A nanobody against a glyoxalase superfamily protein from Brevundimonas aveniformis

The starting design was a nanobody that sat across a helix and the neighboring strands and loops of a Brevundimonas aveniformis glyoxalase superfamily protein, using all three CDRs and part of its framework. All structures and binding outcomes described here were computed rather than measured. Residues are numbered sequentially along each chain, not by an antibody scheme.

Target sequence: MTDWYARPIFAVADVPVALAYYVDRLGFTCDWSFDEAGVTFVAQVSRAGCEIILGSQWPDRNGQSTLFVSLDLPVLEALRDELETRKVDIEAGWWGYDLMIVADPDGNRLYFPYPNAEVVEAS

Starting nanobody: QVQLVESGGGLVQPGGSLRLSCVASGFTFSRYYDNWFRQAPGKEREFVAGVSSSGSYTYYADSVKGRFTVSRDDAKNTVYLQMNSLKPEDTGVYYCKRLVLRTQKSLWGQGTQVTVSS

Predicted starting complex, target first:
């Protein structure tokens, strides 16, 4: 038996550009990258167990991905303060939850839900 | 435009208590969270605690959980931070912040100094 291990793949036009954004603006780290003919075409970034593969092999799919990232409120508010300090654009949204939405340069989106005010913690 | 004003800071010995107040000068008609942040000299600002506009949901940083309590008094348009069992590492300027959820915009107060020292 083997536990499943999943990582989203975000299509991006320019992996070095996207990588710099995730690392420098969103506070991810680069786990690995791979070059072909001197061009980086795939890399993995991670932060606190969230792992994303950035790839340039599917140009027709650039910027079309959404990842729903659920964080405890203290962690979410700390992240928000960090992003505001770095002047990251934050979009507002709604998908059954109020959302903090952060887009990468290609338009791939990270959705960070805020809990509904009437949600009662389960015992 | 809503303005937030903190008060209640001061000098206190370790193990002591303080209650901070954050008074809002107006009403916000959509859902919001009122948060407390703090910043010690030479350190990054950090999240402390927060409460939803309804008062039904409260949340805390691990470093203060069990010692600090956030609450609201809607009649006074005020959010409180009750700080018990204070430690020297709780020293810093405490800020209240209102996050309006629909717009994702933050409003900040000017801060109040809390010093925990023998």
């Amino acid at each position: 038996m083997t536990d499943w291990y999943a990582r989203p793949i975000f299509a991006v036009a320019d992996v070095p550009v996207a990588l710099a954004y995730y690392v420098d603006r969103l506070g991810f780290t680069c786990d690995w990258s791979f070059d072909e003919a001197g061009v980086t075409f795939v890399a993995q970034v991670s932060r606190a167990g969230c792992e994303i593969i950035l790839g340039s092999q599917w140009p027709d799919r650039n910027g079309q991905s959404t990842l729903f990232v659920s964080l405890d409120l203290p962690v979410l508010e700390a992240l928000r303060d960090e992003l505001e300090t770095r002047k990251v654009d934050i979009e507002a949204g709604w998908w059954g939850y109020d959302l903090m939405i952060v887009a990468d340069p290609d338009g791939n989106r990270l959705y960070f839900p805020y809990p509904n005010a009437e949600v009662v913690e389960a015992s | 435009q809503v303005q937030l004003v903190e008060s209640g800071g001061g000098l206190v010995q370790p193990g002591g208590s303080l209650r901070l107040s954050c008074v809002a000068s107006g009403f916000t008609f959509s859902r919001y969270y009122d948060n407390w942040f703090r910043q010690a000299p030479g350190k990054e600002r950090e999240f402390v605690a927060g409460v939803s506009s309804s008062g039904s949901y409260t949340y805390y940083a691990d470093s203060v959980k069990g010692r600090f309590t956030v609450s609201r008094d809607d009649a006074k348009n005020t959010v409180y931070l009750q700080m018990n069992s204070l430690k020297p590492e709780d020293t810093g300027v405490y800020y209240c912040k209102r996050l309006v959820l629909r717009t994702q915009k933050s409003l900040w107060g000017q801060g109040t100094q809390v010093t925990v020292s023998s």

The target's helix presented E77, D81 and E84, which were met by the binder's K97, R45 and S106, respectively. The binder's Y33, Y57 and Y59 gathered around target L73, while its R31 and L101 lay against target D98 and its Q104 reached between helix and strands.

The first mutant, R to S at position 102 in CDR3, was predicted to bind better. Both side chains only grazed target A92 and D98, so the contacts did not explain the gain. This mutant became the current lead.

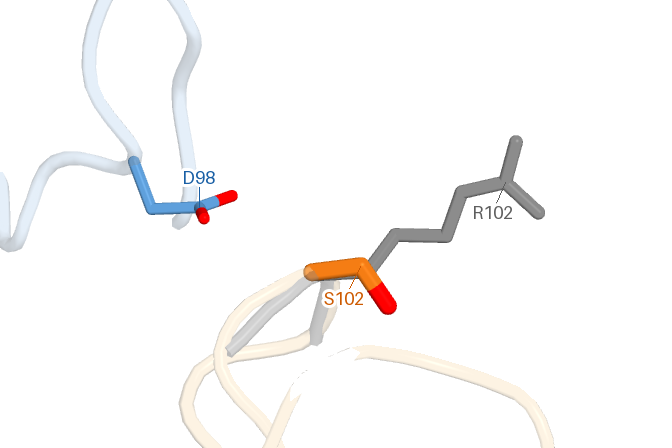
R to S at position 102 near target D98, with the old side chain gray, the new one orange and target residues blue. These views use one predicted model apiece and draw its polar contacts as dashes; a bond that most other predictions lack is treated as absent in the text.

Combining Y to H at position 59 in CDR2 with Q to F at position 104 in CDR3 was computed to be highly unfavorable. Y59 had rested on target L73 and P74, and Q104 had hydrogen bonded to target R80 and the backbone of target L99. The mutant could not be placed reliably, so neither mutation could be singled out, and both were dropped.

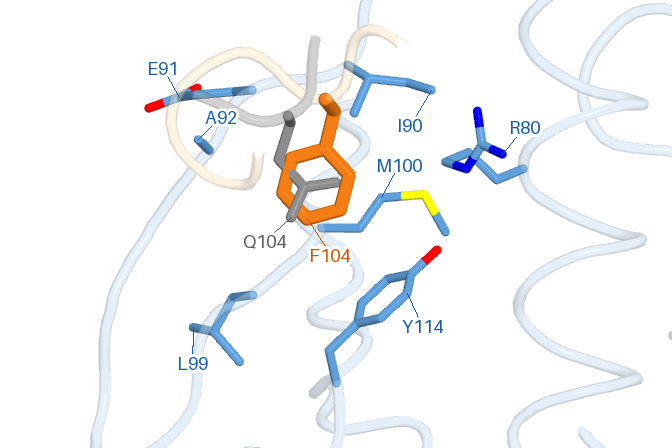
Q to F at position 104, with target R80, A92, L99 and M100.

With S to K at position 54 in CDR2 and T to Y at position 103 in CDR3, predicted affinity fell. The lysine reached target E118 without forming a salt bridge, and the tyrosine, like the threonine, only brushed target A92. These contacts offered no clear reason for the decline, and the pair was discarded.

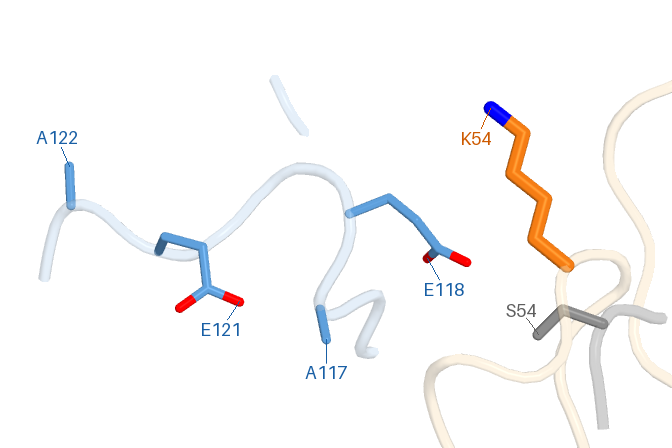
S to K at position 54, with target A117 and E118.

Q to F at position 104, taken alone, left predicted binding about the same. The ring kept the backbone hydrogen bond to target R80 and lay against target I90, A92, L99, M100 and Y114. That nonpolar burial may have offset the loss of glutamine's side-chain hydrogen bonds and of the salt bridge from binder R45 to target D81. The current lead kept Q104.

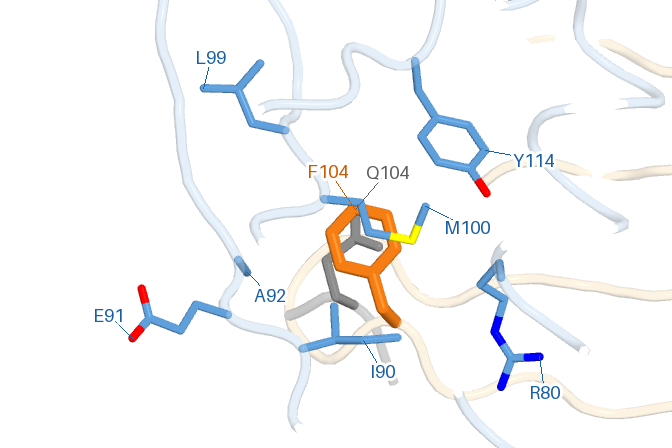
Q to F at position 104 among target R80, I90, A92, L99, M100 and Y114.

N to K at position 35 in CDR1, together with S to L at position 54, was predicted to weaken binding greatly. The leucine settled on target A117, and K35 replaced a hydrogen bond to target E77 with a salt bridge. However, binder K97 gave up E77 for E84, so the new lysine may merely have displaced an existing partner. The two effects could not be separated, and neither mutation was kept.

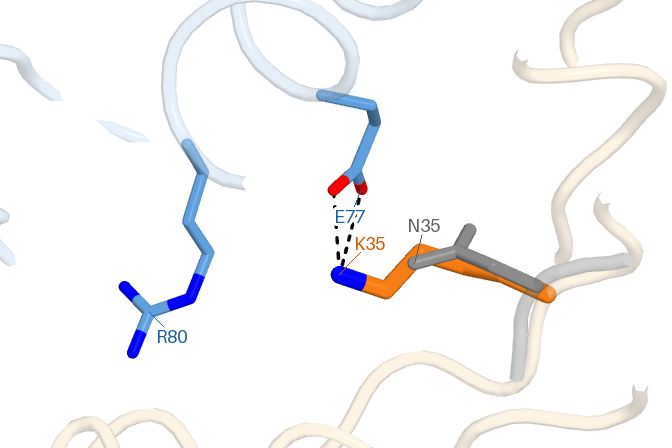
N to K at position 35, with target E77 and R80.

Predicted affinity fell sharply with L to N at position 101 in CDR3. Leucine had lain against target D98 and Y114, whereas asparagine hydrogen bonded to D98 and left Y114. Binder Q104 also lost its bond to the target backbone. An exposed hydrogen bond was probably poor compensation for nonpolar contact with an aromatic ring, and leucine stayed.

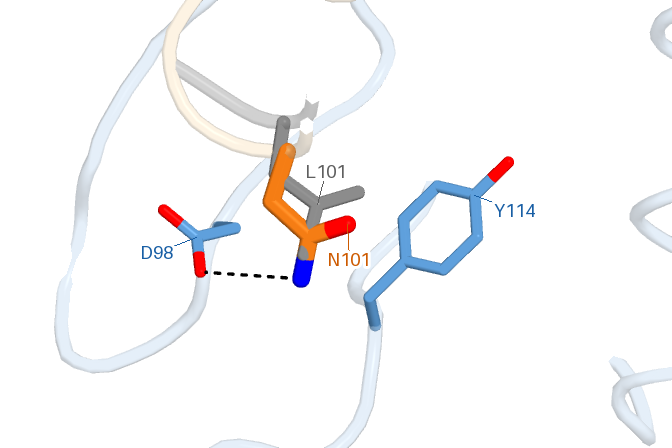
L to N at position 101, with target D98 and Y114.

S to T at position 106 in CDR3 was predicted to boost binding. The hydrogen bond to target E84 persisted, and binder Y59 gained one to target E77. Threonine's branched side chain may have steadied the strand, although the local contacts showed no difference. This mutant became the current lead.

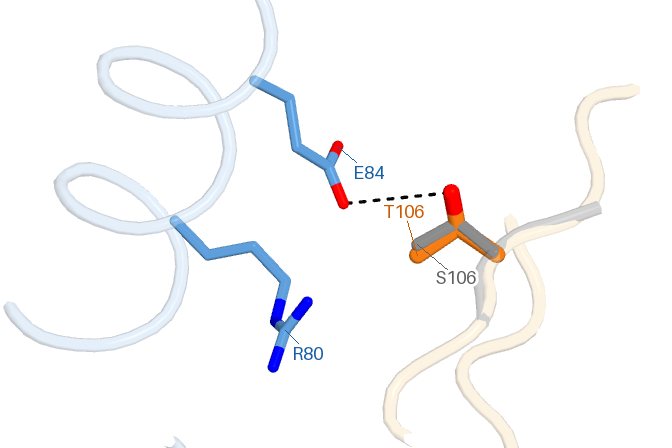
S to T at position 106, with target R80 and E84.

R to W at position 31 in CDR1 was predicted to diminish binding substantially. Arginine had formed a salt bridge with target D98, which the neutral tryptophan hardly reached, and binder Y59 lost its bond to target E77. The position appeared to need charge more than bulk, and R31 was retained.

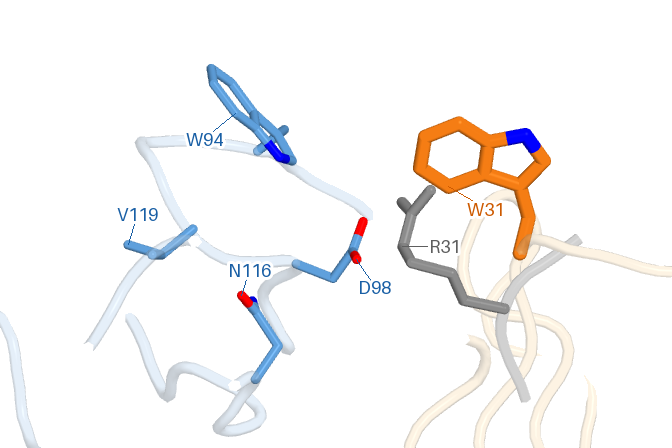
R to W at position 31, with target W94 and D98.

The mutant carrying N to Y at position 35 was predicted to bind much worse. Tyrosine touched target E77 as asparagine had, but binder F47 came away from target P74 and E77, and binder R45 lost target D81, which paired with binder K97 instead. As with lysine, a larger side chain seemed to crowd this spot, so N35 remained.

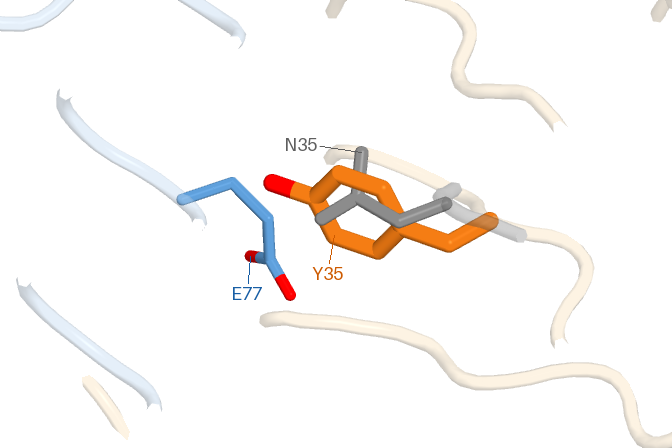
N to Y at position 35 beside target E77.

T to K at position 106 was computed to be strongly unfavorable. The hydrogen bond to target E84 gave way to salt bridges with both D81 and E84, but the binder's framework residues F37 and R45 lost D81. The lysine apparently competed for an acid that was already well paired, and it was not carried forward.

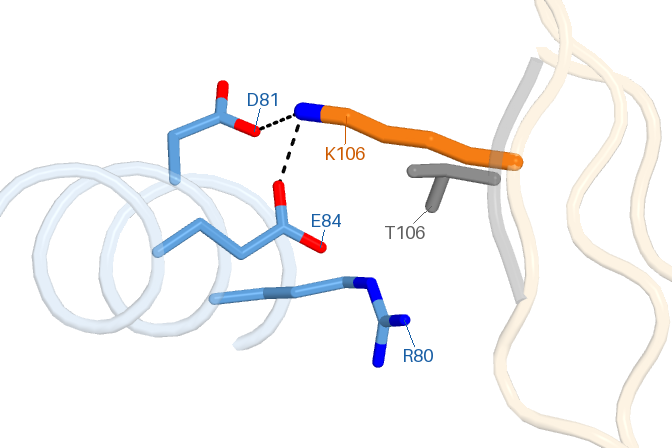
T to K at position 106, with target R80, D81 and E84.

S to R at position 56 and Y to L at position 57, both in CDR2, were together predicted to strengthen binding. In the current lead, Y57 had lain on target P115 and A117; leucine instead spanned L73 and P115, a nonpolar pair suited to its shape. R56 only skimmed target A117 and V120, though its charge may have complemented the acidic surroundings. Neither could be credited alone, and both entered the current lead.

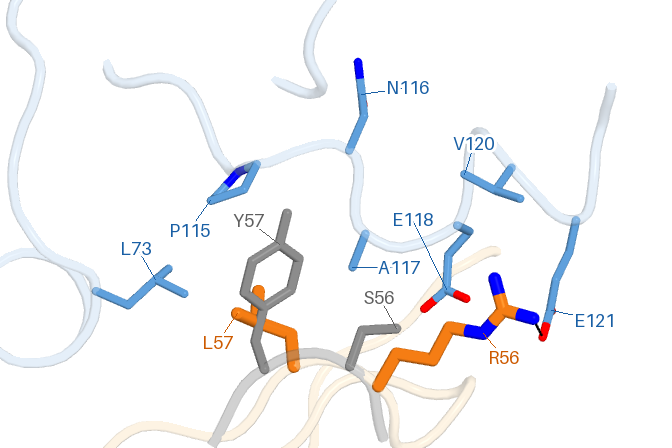
Y to L at position 57 and S to R at position 56, with target L73, P115, A117 and V120.

When L to Q at position 57 was paired with Y to E at position 59, predicted affinity fell steeply. No dependable binding pose emerged. The mutations plausibly stripped the nonpolar cover from target L73, P74 and P115 while putting a negative charge near target E77. Both were set aside.

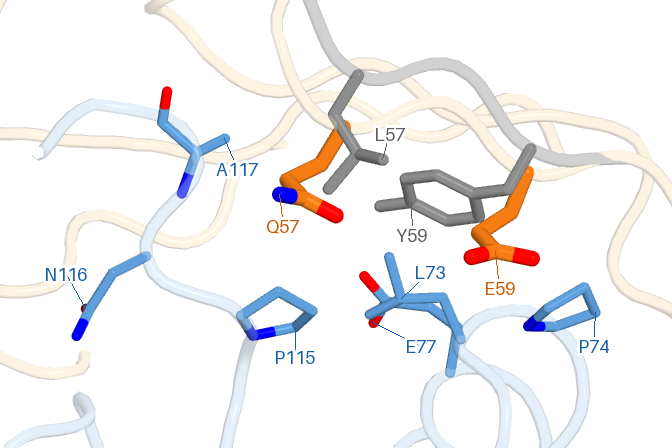
L to Q at position 57 and Y to E at position 59, laid onto the earlier design's pose, with target L73, P74, E77 and P115.

Y to H at position 59 with S to T at position 102 made little difference to predicted binding. Histidine still rested on target L73 and P74 but lacked the hydrogen bond to E77, and T102 remained peripheral. Binder Y33 lost target Y114 and P115, while binder R31 and F47 picked up target W94 and L73. Because H59 and F104 had each now been tolerated without the other, their earlier joint loss may have arisen from the combination. The current lead was unchanged.

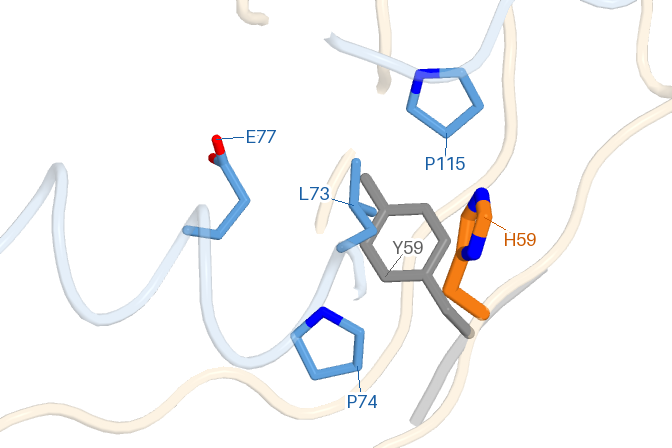
Y to H at position 59, with target L73, P74 and E77.

S to R at position 53 in CDR2 was computed to be roughly neutral. Like serine, arginine scarcely met target E118, suggesting that a nearby acid did not by itself make a positive charge useful. The mutation was not adopted.

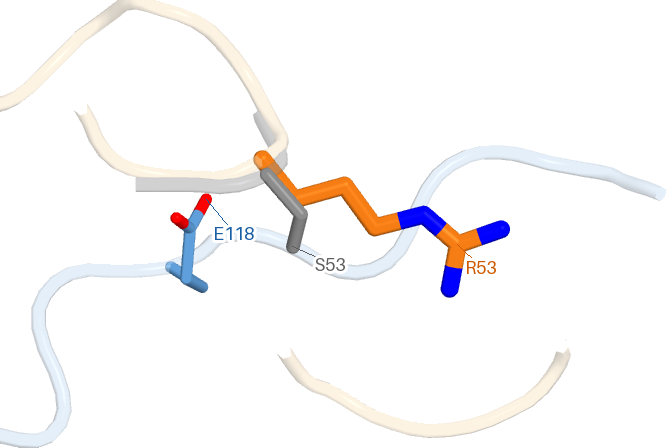
S to R at position 53 near target E118.

Y to I at position 33 in CDR1 was predicted to weaken binding. Isoleucine kept the contacts with target L73 and Y114 but had no hydroxyl to bond to the backbone of target P115. The salt bridge from binder R45 to target D81 also disappeared. Tyrosine's reach and polar tip both seemed useful, and it stayed.

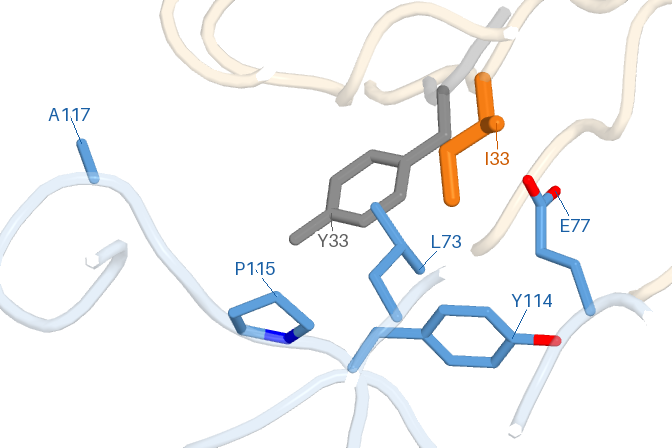
Y to I at position 33, with target L73, Y114 and P115.

Reverting T to S at position 106 left predicted affinity essentially level. Either hydroxyl bonded to target E84, which cast doubt on how much threonine's earlier advantage still mattered in this background. The current lead kept T106.

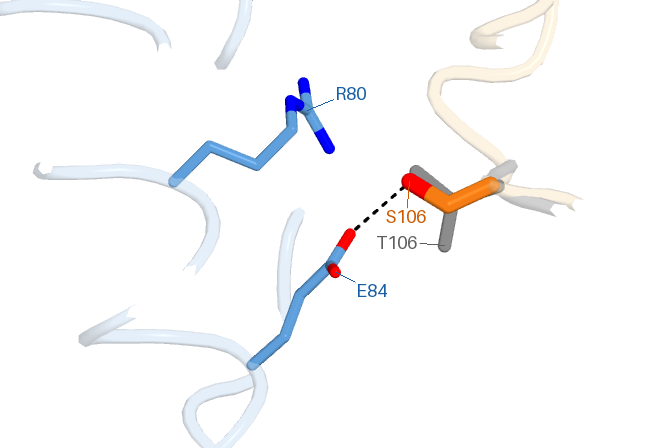
T to S at position 106, with target R80 and E84.

The best design overall carried S to R at position 56, Y to L at position 57, R to S at position 102 and S to T at position 106. It was predicted to bind far better than the starting design, with a confidently modelled interface.

Final nanobody: QVQLVESGGGLVQPGGSLRLSCVASGFTFSRYYDNWFRQAPGKEREFVAGVSSSGRLTYYADSVKGRFTVSRDDAKNTVYLQMNSLKPEDTGVYYCKRLVLSTQKTLWGQGTQVTVSS

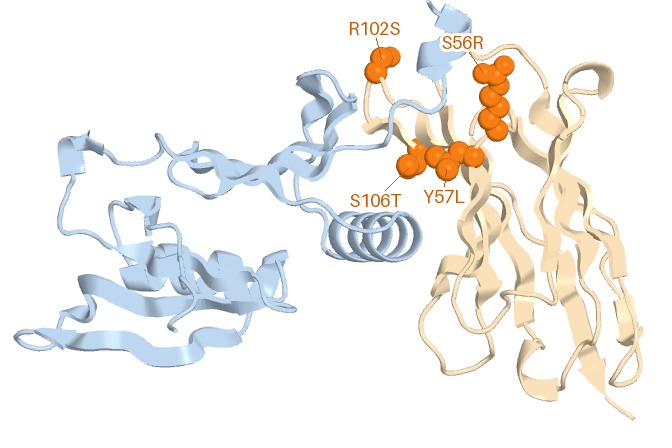
The final complex, with the target pale blue, the binder pale orange and the side chains that differ from the start as orange spheres.

Overall, the predictions favored a binder that paired the target's acids without competition: R31 with target D98, R45 with target D81, K97 with target E77, and a small hydroxyl at position 106 with target E84. They also favored nonpolar cover, with Y33, L57 and a ring at position 59 around target L73, P74 and P115, and L101 against target Y114. Position 104 accepted glutamine or phenylalanine, position 102 did well with a small residue, and position 35 was best left as asparagine. The changes to avoid were bulk at position 35, lysine at 106, loss of the charge at 31 or the tyrosine at 33, a polar residue at 101, glutamine at 57 combined with glutamate at 59, and histidine at 59 combined with phenylalanine at 104.